The starting design is a 73-residue minibinder that lays two helices against an Lrp/AsnC family transcriptional regulator from Gammaproteobacteria. Every structure and outcome here is computed, and none has been checked by experiment.

Target sequence: MTSDEQPVALDRLDRRILEELQLDGRLSNQALAERVGLSPSPCLRRVRALEQANVITGYRALVDARKLGYRLMALLHISMDRHTPERFANFEAKVAALPEVQECLMTTGQEVDYQLKITVEDMDDYQRLLLEHITPIKGVSGVHSNFVLRQVFGDRGAPVSQIHRLRSSGPGRRS

Starting binder: GERYQRVLADEGLFERQFARFIARLKEIVAENGGDTRRRYEDILAQIQTANVEIAAYYAYLREEALEEERRNQ

This is the structural model for those sequences.
């Protein structure tokens, strides 16, 4: 598996672009350029470079699942009987096929190997998912459900405002 | 009002669905022995605890809905 071993080099204008797009991904290129102090052409080039480098990985609508009838969210903690690549690969493939599983994280900690974020319509659906699709996965030895009572706030994106390692944008670097 | 009645309906539905979940776990425990029985006993205990916590949250939601109705009168 190939990894990105070095952070992408960003300058102050790249950070500004990321900040604006995380707040409103539907900004036109002209509006974005105006907000960050660039003309449209260099702004577009910077956005395309960020996309090509996979710093910007995509754009998507944010959807309120409760308005679609998804009234139950749970954090499901999974313990595996063995910590082998085969066990992990099988578990990960099985849960990736379940659309109710919104996130799957392998975590540090005693007795827990994975945390799943699950969104379903109600407790009957949760029971079915857990008992028919998750507990039968080979190697699952323990499960623990934490039901979300209230989501105080959701995904806020990467903390781009906190980036402290930036390239210099000295005179003559503007496009 | 409408919010209070919605909370009551949601609470009732949740209680019925949760009771079915608990009953199903008890069946699995009764049908199994050894490690499988222990595994599902642990799940059952955790789910029963979660039921108590969620019931308390519905009590909070009922109080909040009644307070909102008083402010709107």
């Amino acid at each position: 598996m190939t990894s990105d071993e070095q952070p992408v080099a960003l300058d102050r204008l790249d950070r500004r672009i990321l900040e604006e797009l995380q707040l409103d991904g539907r900004l036109s290129n002209q509006a974005l350029a105006e907000r960050v102090g660039l003309s449209p052409s260099p702004c577009l080039r910077r956005v395309r470079a960020l996309e090509q480098a996979n710093v910007i990985t995509g754009y998507r609508a944010l959807v309120d699942a409760r308005k679609l009838g998804y009234r139950l969210m749970a954090l499901l903690h999974i313990s595996m009987d063995r910590h082998t690549p085969e066990r992990f690969a099988n578990f990960e493939a099985k849960v990736a096929a379940l659309p109710e599983v919104q996130e799957c994280l392998m975590t540090t900690g005693q007795e827990v190997d994975y945390q799943l974020k699950i969104t379903v319509e109600d407790m009957d659906d949760y029971q079915r998912l857990l008992l028919e699709h998750i507990t039968p996965i080979k190697g699952v030895s323990g499960v623990h459900s934490n039901f979300v009572l209230r989501q105080v706030f959701g995904d806020r994106g990467a903390p781009v405002s906190q980036i402290h390692r930036l390239r210099s944008s000295g005179p003559g670097r503007r496009s | 009002g409408e919010r209070y009645q919605r909370v009551l309906a949601d609470e009732g539905l949740f209680e019925r669905q949760f009771a079915r979940f608990i009953a199903r776990l008890k069946e699995i425990v009764a049908e199994n022995g050894g490690d499988t029985r222990r595994r599902y006993e642990d799940i059952l205990a955790q789910i029963q605890t979660a039921n108590v916590e969620i019931a308390a949250y519905y009590a909070y939601l009922r109080e909040e809905a009644l307070e909102e109705e008083r402010r709107n009168q």

Binder helix 1 sits against a target helix, with F14, F18, F21, L25 and I28 covering the stretch from target M123 to L131. Binder Q17 and R20 meet the acidic patch formed by target D122 and D124. Helix 2 runs from target T135 along the strand carrying V143 to F147 and reaches L149. Each variant is made from the baseline, meaning the best design so far.

## F21S/Y40Q

F21S/Y40Q ranks far lower than the starting design. Binder F21 nestles among target M123, Y126, Q127 and L131, while binder Y40 hydrogen-bonds to target T135. The variant has no reliable modelled placement. Serine probably leaves the hydrophobic patch uncovered, but either substitution could contribute to the loss.

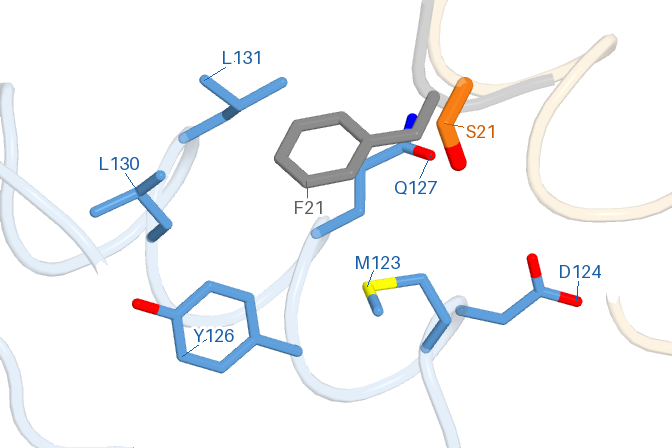
F21S is overlaid on the earlier pose near target M123, Y126, Q127 and L131, with the old side chain gray, the new one orange and the target residues blue. In every panel, a dashed line is a polar contact in that particular model; the text follows the consensus of the predictions, so the two can differ.

## F21W

F21W is predicted to impair binding severely. Tryptophan keeps an aromatic ring, yet no dependable arrangement emerges for the complex. The likely inference is that the space between target M123 and L131 cannot accommodate the larger indole.

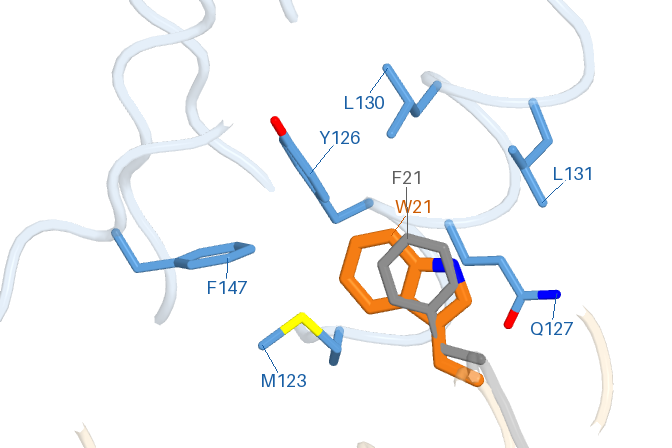
F21W is shown among target M123, Y126, Q127, L130 and L131.

## Y57M

Y57M ranks lower than the baseline. Binder Y57 rests on target L149 at one end of the interface, and with methionine the docking becomes uncertain. A broad, rigid ring may cover that leucine better than an aliphatic chain does.

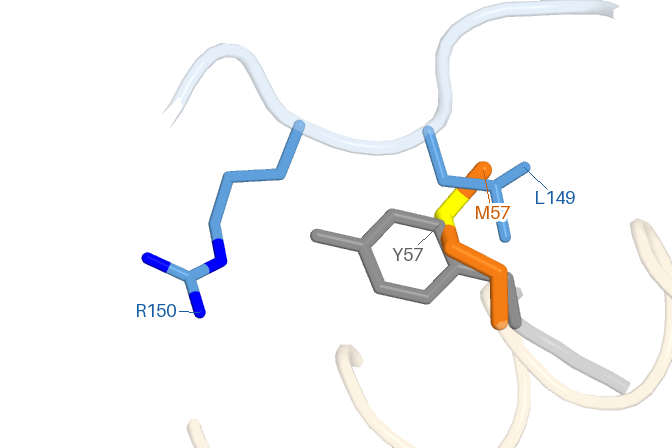
Y57M appears beside target L149 and R150.

## Q17F/R20V

Together, Q17F/R20V are predicted to diminish binding. Binder Q17 hydrogen-bonds to target D122, D124 and the M123 backbone, and binder R20 forms a salt bridge with D124. The new contacts cannot be read reliably, but neither hydrophobic side chain can supply those bonds, which probably leaves the acidic patch poorly matched.

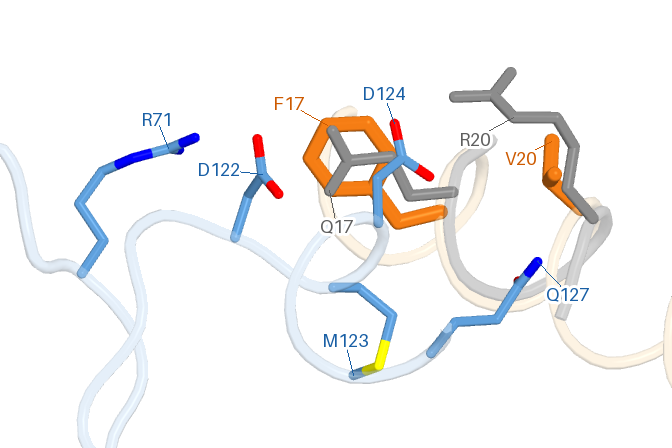
Q17F and R20V are shown with target R71, D122, M123 and D124.

## F21L

F21L ranks about level with the baseline and is not carried forward. Leucine still touches target Q127 and L131 and keeps the backbone hydrogen bond to Q127, but no longer reaches M123 or Y126. Elsewhere, binder Q17 gains packing against M123, and binder R39 loses its packing against T135. A medium-sized hydrophobe seems sufficient here, even without a ring.

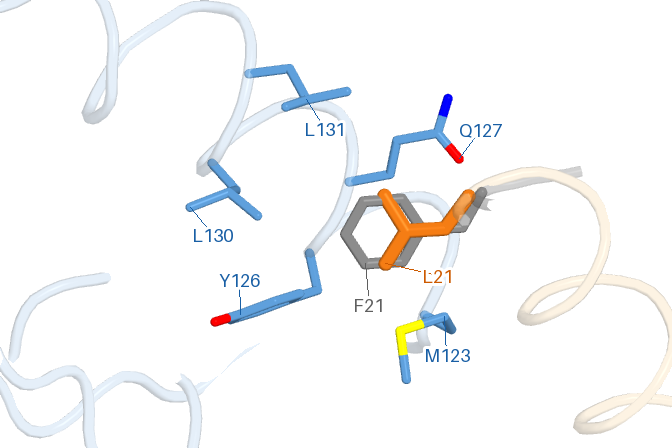
F21L is drawn with target M123, Y126, Q127 and L131.

## L13F

L13F is predicted to impair binding. Binder L13 only grazes target R71, so there is little contact to lose, yet the variant cannot be placed with confidence. A bulky nonpolar ring may be a poor match for this charged edge of the site.

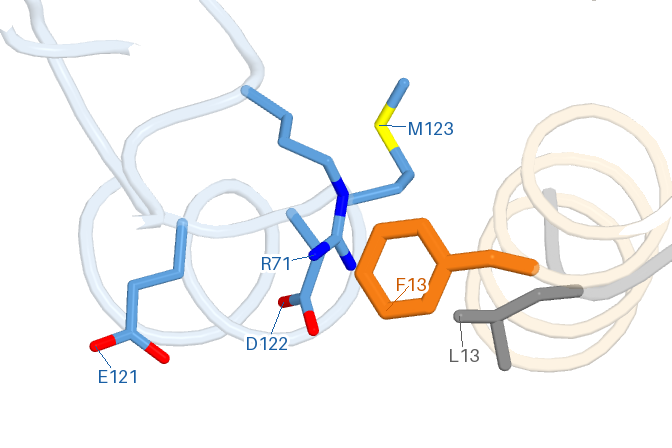
L13F is overlaid on the earlier pose near target R71, E121 and D122.

## I43K

With I43K, the design ranks lower. Binder I43 lies against V143 on the target strand, and the lysine variant gives no trustworthy bound structure. Putting a charge into this nonpolar contact probably costs hydration without offering a partner in return.

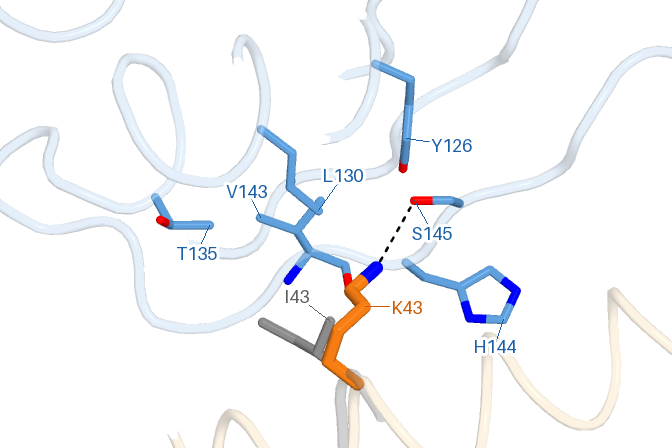
I43K is shown near target Y126, L130, T135 and V143.

## Q17N

Q17N is predicted to diminish binding sharply. Asparagine keeps the amide but is a methylene shorter, and the binder's position is no longer well defined. This suggests that the hydrogen bonds to target D122, D124 and the M123 backbone depend on reach as well as polarity.

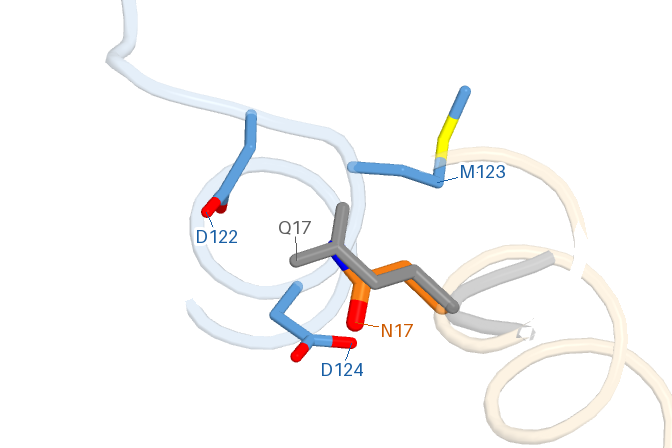
Q17N is overlaid on the earlier pose beside target D122, M123 and D124.

## F21V/I28Y

F21V/I28Y ranks lower, so the starting design remains the baseline. Both original binder residues touch target L131, and the variant's contacts are unresolved. Valine may be too short for a space that leucine can fill, or tyrosine may crowd L131. The pair does not separate these possibilities.

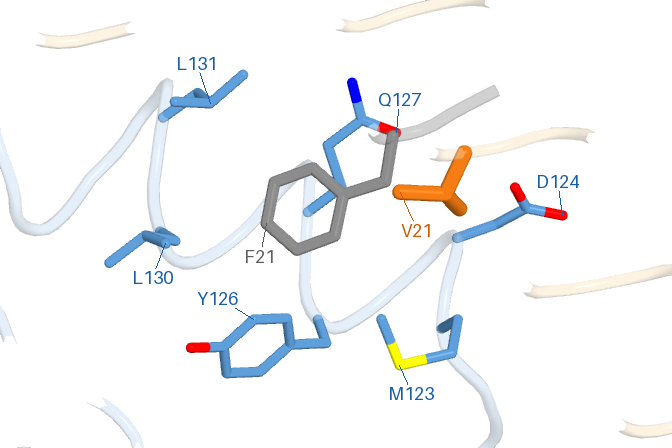
F21V appears among target M123, Y126, Q127 and L131.

## R39F

R39F is predicted to boost binding greatly and becomes the baseline. Binder R39 touched target T135 and hydrogen-bonded to the backbones of T135 and V140. Phenylalanine gives up those bonds and lies across T135, V140, S141, G142 and V143, while binder Q46 gains a hydrogen bond to the V143 backbone.

Because glycine has no side chain, the strand around target G142 plausibly offers a shallow surface for a nonpolar group. Covering it seems to be worth more than the bonds made by a flexible, charged arginine.

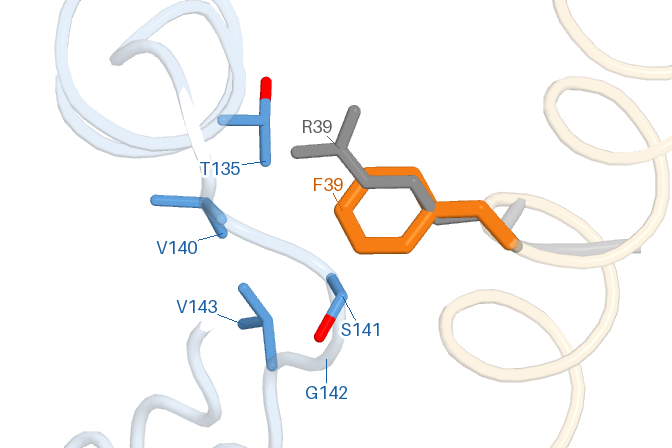
R39F is shown with target T135, V140, S141, G142 and V143.

## Q46N

Q46N ranks higher than the new baseline and is kept. Asparagine retains the packing against target H144 and the hydrogen bond to the S145 backbone. It drops glutamine's bonds to H144 and the V143 backbone, and binder F39 loses touch with V143. The contacts alone do not explain the gain, though a shorter amide may be easier to hold in place against the strand.

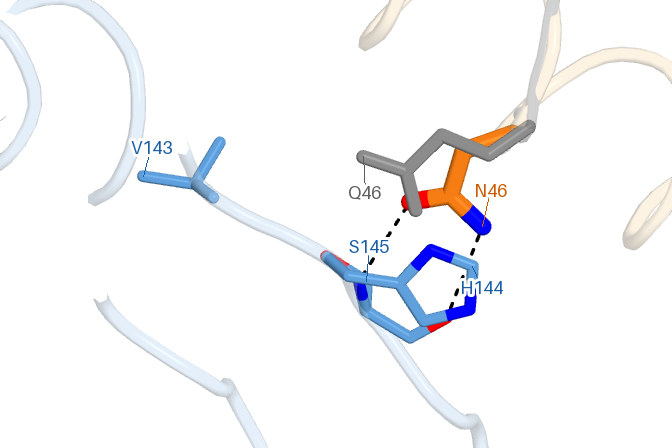
Q46N is drawn beside target V143, H144 and S145.

## L13K/F18M

L13K/F18M is predicted to improve binding, and both substitutions are carried forward. Binder L13 had no consistent partner in the baseline, whereas K13 lies against target D122 and forms a salt bridge with it. Binder M18 keeps the contact with target M123 but loses the one F18 made to F147, and binder F14 regains contact with M123.

Matching the acidic patch with a positive charge is an attractive explanation, particularly as phenylalanine fared poorly at position 13. Still, neither substitution is tested alone, so the credit belongs to the pair.

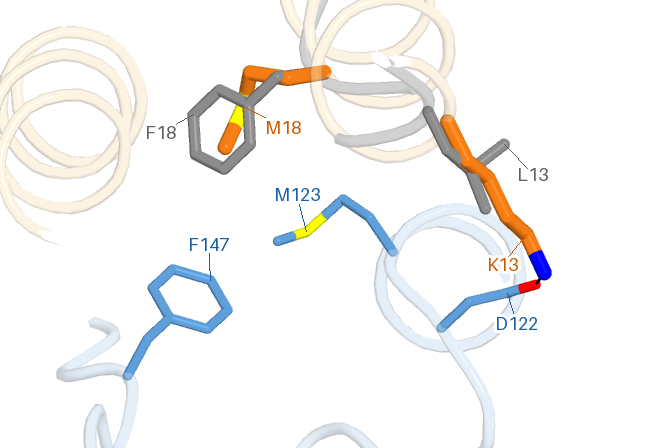
L13K and F18M are shown with target D122, M123 and F147.

## L25F/Y57L

L25F/Y57L ranks far lower. Binder F25 makes fuller contact with target L131, and L57 still meets target L149. Binder I28 and F39 also gain contacts, with L131 and V143 respectively. However, binder F21 loses L131, and Y40 loses its hydrogen bond to target T135. The new ring may displace F21, or leucine may cover L149 less well than tyrosine, which would agree with Y57M.

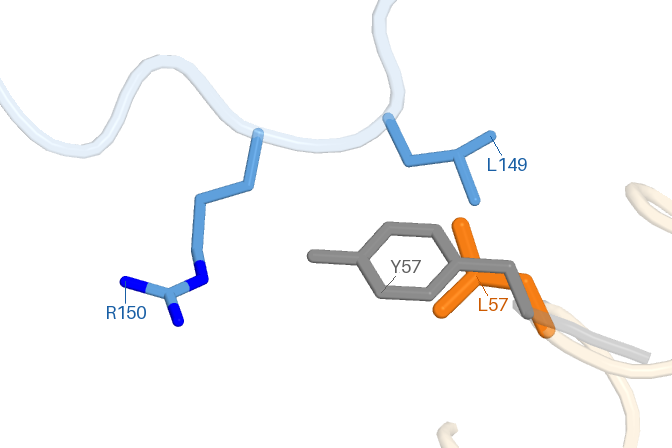
Y57L appears beside target L149 and R150.

## K26E/N32S

K26E/N32S leaves predicted binding essentially unchanged and is not kept. Binder position 26 is in helix 1 and position 32 is in the following loop. Neither engages the target consistently before or after, which probably explains why even a charge reversal is tolerated.

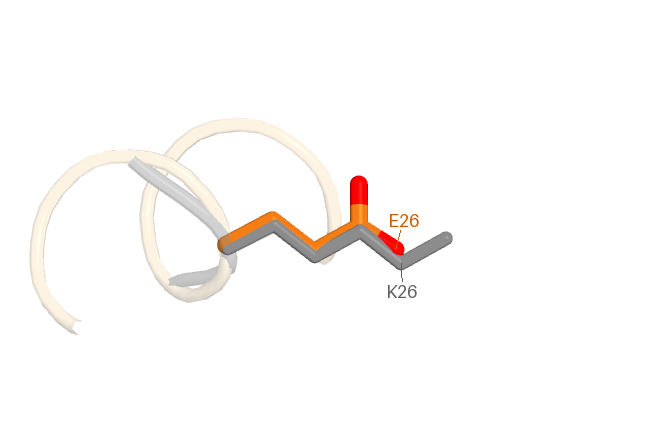
K26E is shown with no target residue close enough to draw.

## N46W

N46W is predicted to impair binding heavily. Tryptophan still leans on target H144, but the hydrogen bond to the S145 backbone disappears. Both glutamine and asparagine made that bond, so its loss, perhaps compounded by the extra bulk, is a likely cause.

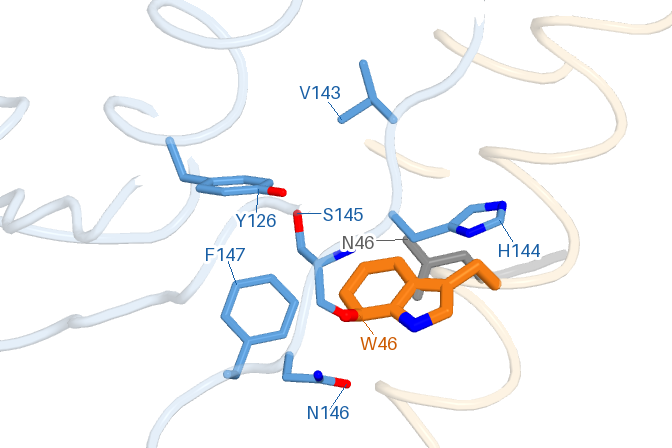
N46W is drawn with target V143, H144, S145 and F147.

## F39M/Q48K

F39M/Q48K ranks about the same, and the baseline stays. Binder M39 covers target V140, S141 and G142 but not T135, against which binder Y40 now packs. Binder I28 also picks up target L131, while position 48 has no steady partner in either form. Position 39 therefore appears to need nonpolar coverage more than aromaticity.

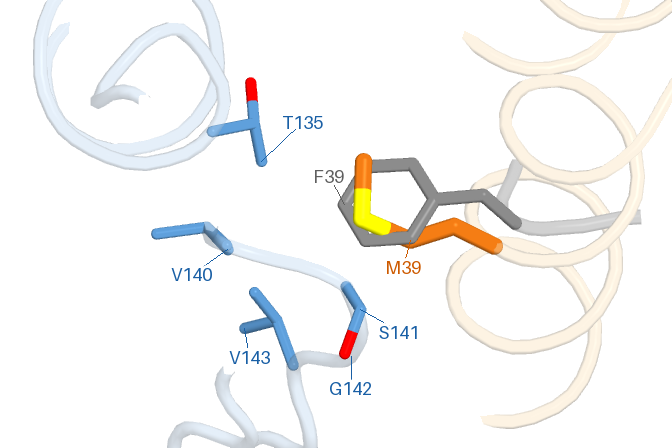
F39M is shown with target T135, V140, S141 and G142.

## D10E

D10E makes little difference to the ranking and is not adopted. Binder D10 forms a salt bridge with target R71, whereas glutamate only brushes it. This peripheral ion pair apparently contributes little, as is common for salt bridges exposed to water.

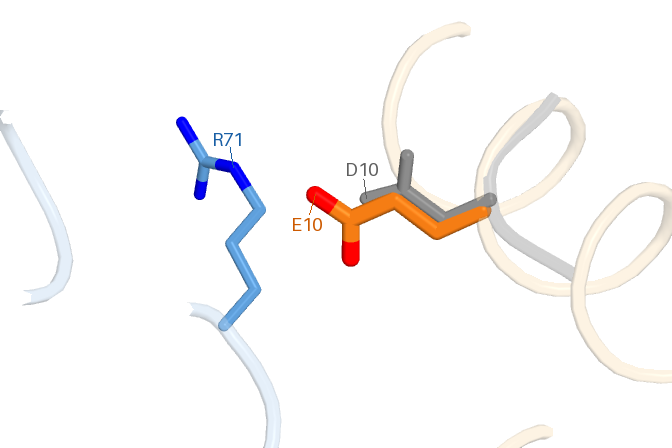
D10E appears next to target R71.

## I47M

Predicted binding holds steady with I47M, so the baseline keeps isoleucine. Either side chain rests against target F147, and in the variant binder F39 regains target V143. This spot seems to accept hydrophobes of similar size, branched or not.

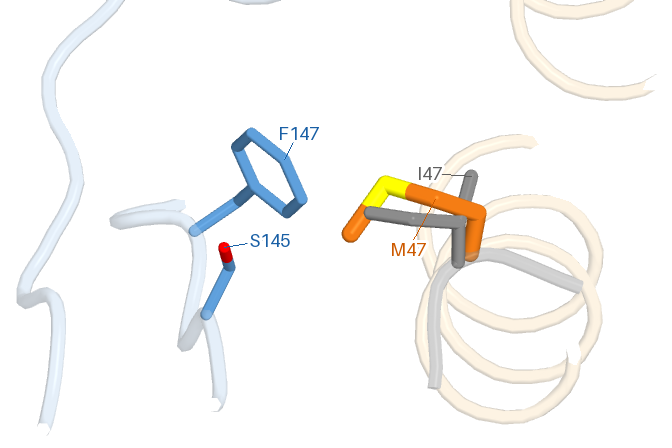
I47M is shown beside target S145 and F147.

## What the target wants

The best design overall is L13K/F18M/R39F/Q46N, which ranks far higher than the start and has a confidently predicted interface.

Final binder: GERYQRVLADEGKFERQMARFIARLKEIVAENGGDTRRFYEDILANIQTANVEIAAYYAYLREEALEEERRNQ

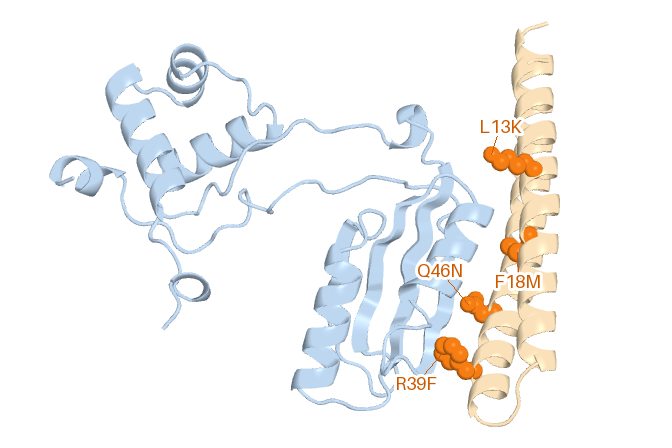
The final complex shows the target in pale blue and the binder in pale orange, with side chains that differ from the start as orange spheres.

On binder helix 1, the predictions favor polar and positive partners for target D122 and D124: a full-length glutamine at 17, arginine at 20 and lysine at 13, the last tested only alongside M18. Next to these, they favor hydrophobic cover for target M123 and L131, from F14, M18 and a phenylalanine or leucine at 21.

On helix 2, they favor phenylalanine or methionine at 39 over the surface around target G142, and a short amide at 46 that bonds to the target S145 backbone. Nonpolar binder residues at 43, 47, 50 and 54 cover target V143 and F147. The best design also keeps Y40 against target T135 and Y57 against target L149.

The predictions disfavor tryptophan at 21 or 46, phenylalanine at 13, a shortened amide at 17, lysine at 43 and methionine at 57. Small residues at 21, hydrophobes at 17 and 20, and L25F/Y57L also look unfavorable, though that evidence comes only from paired substitutions.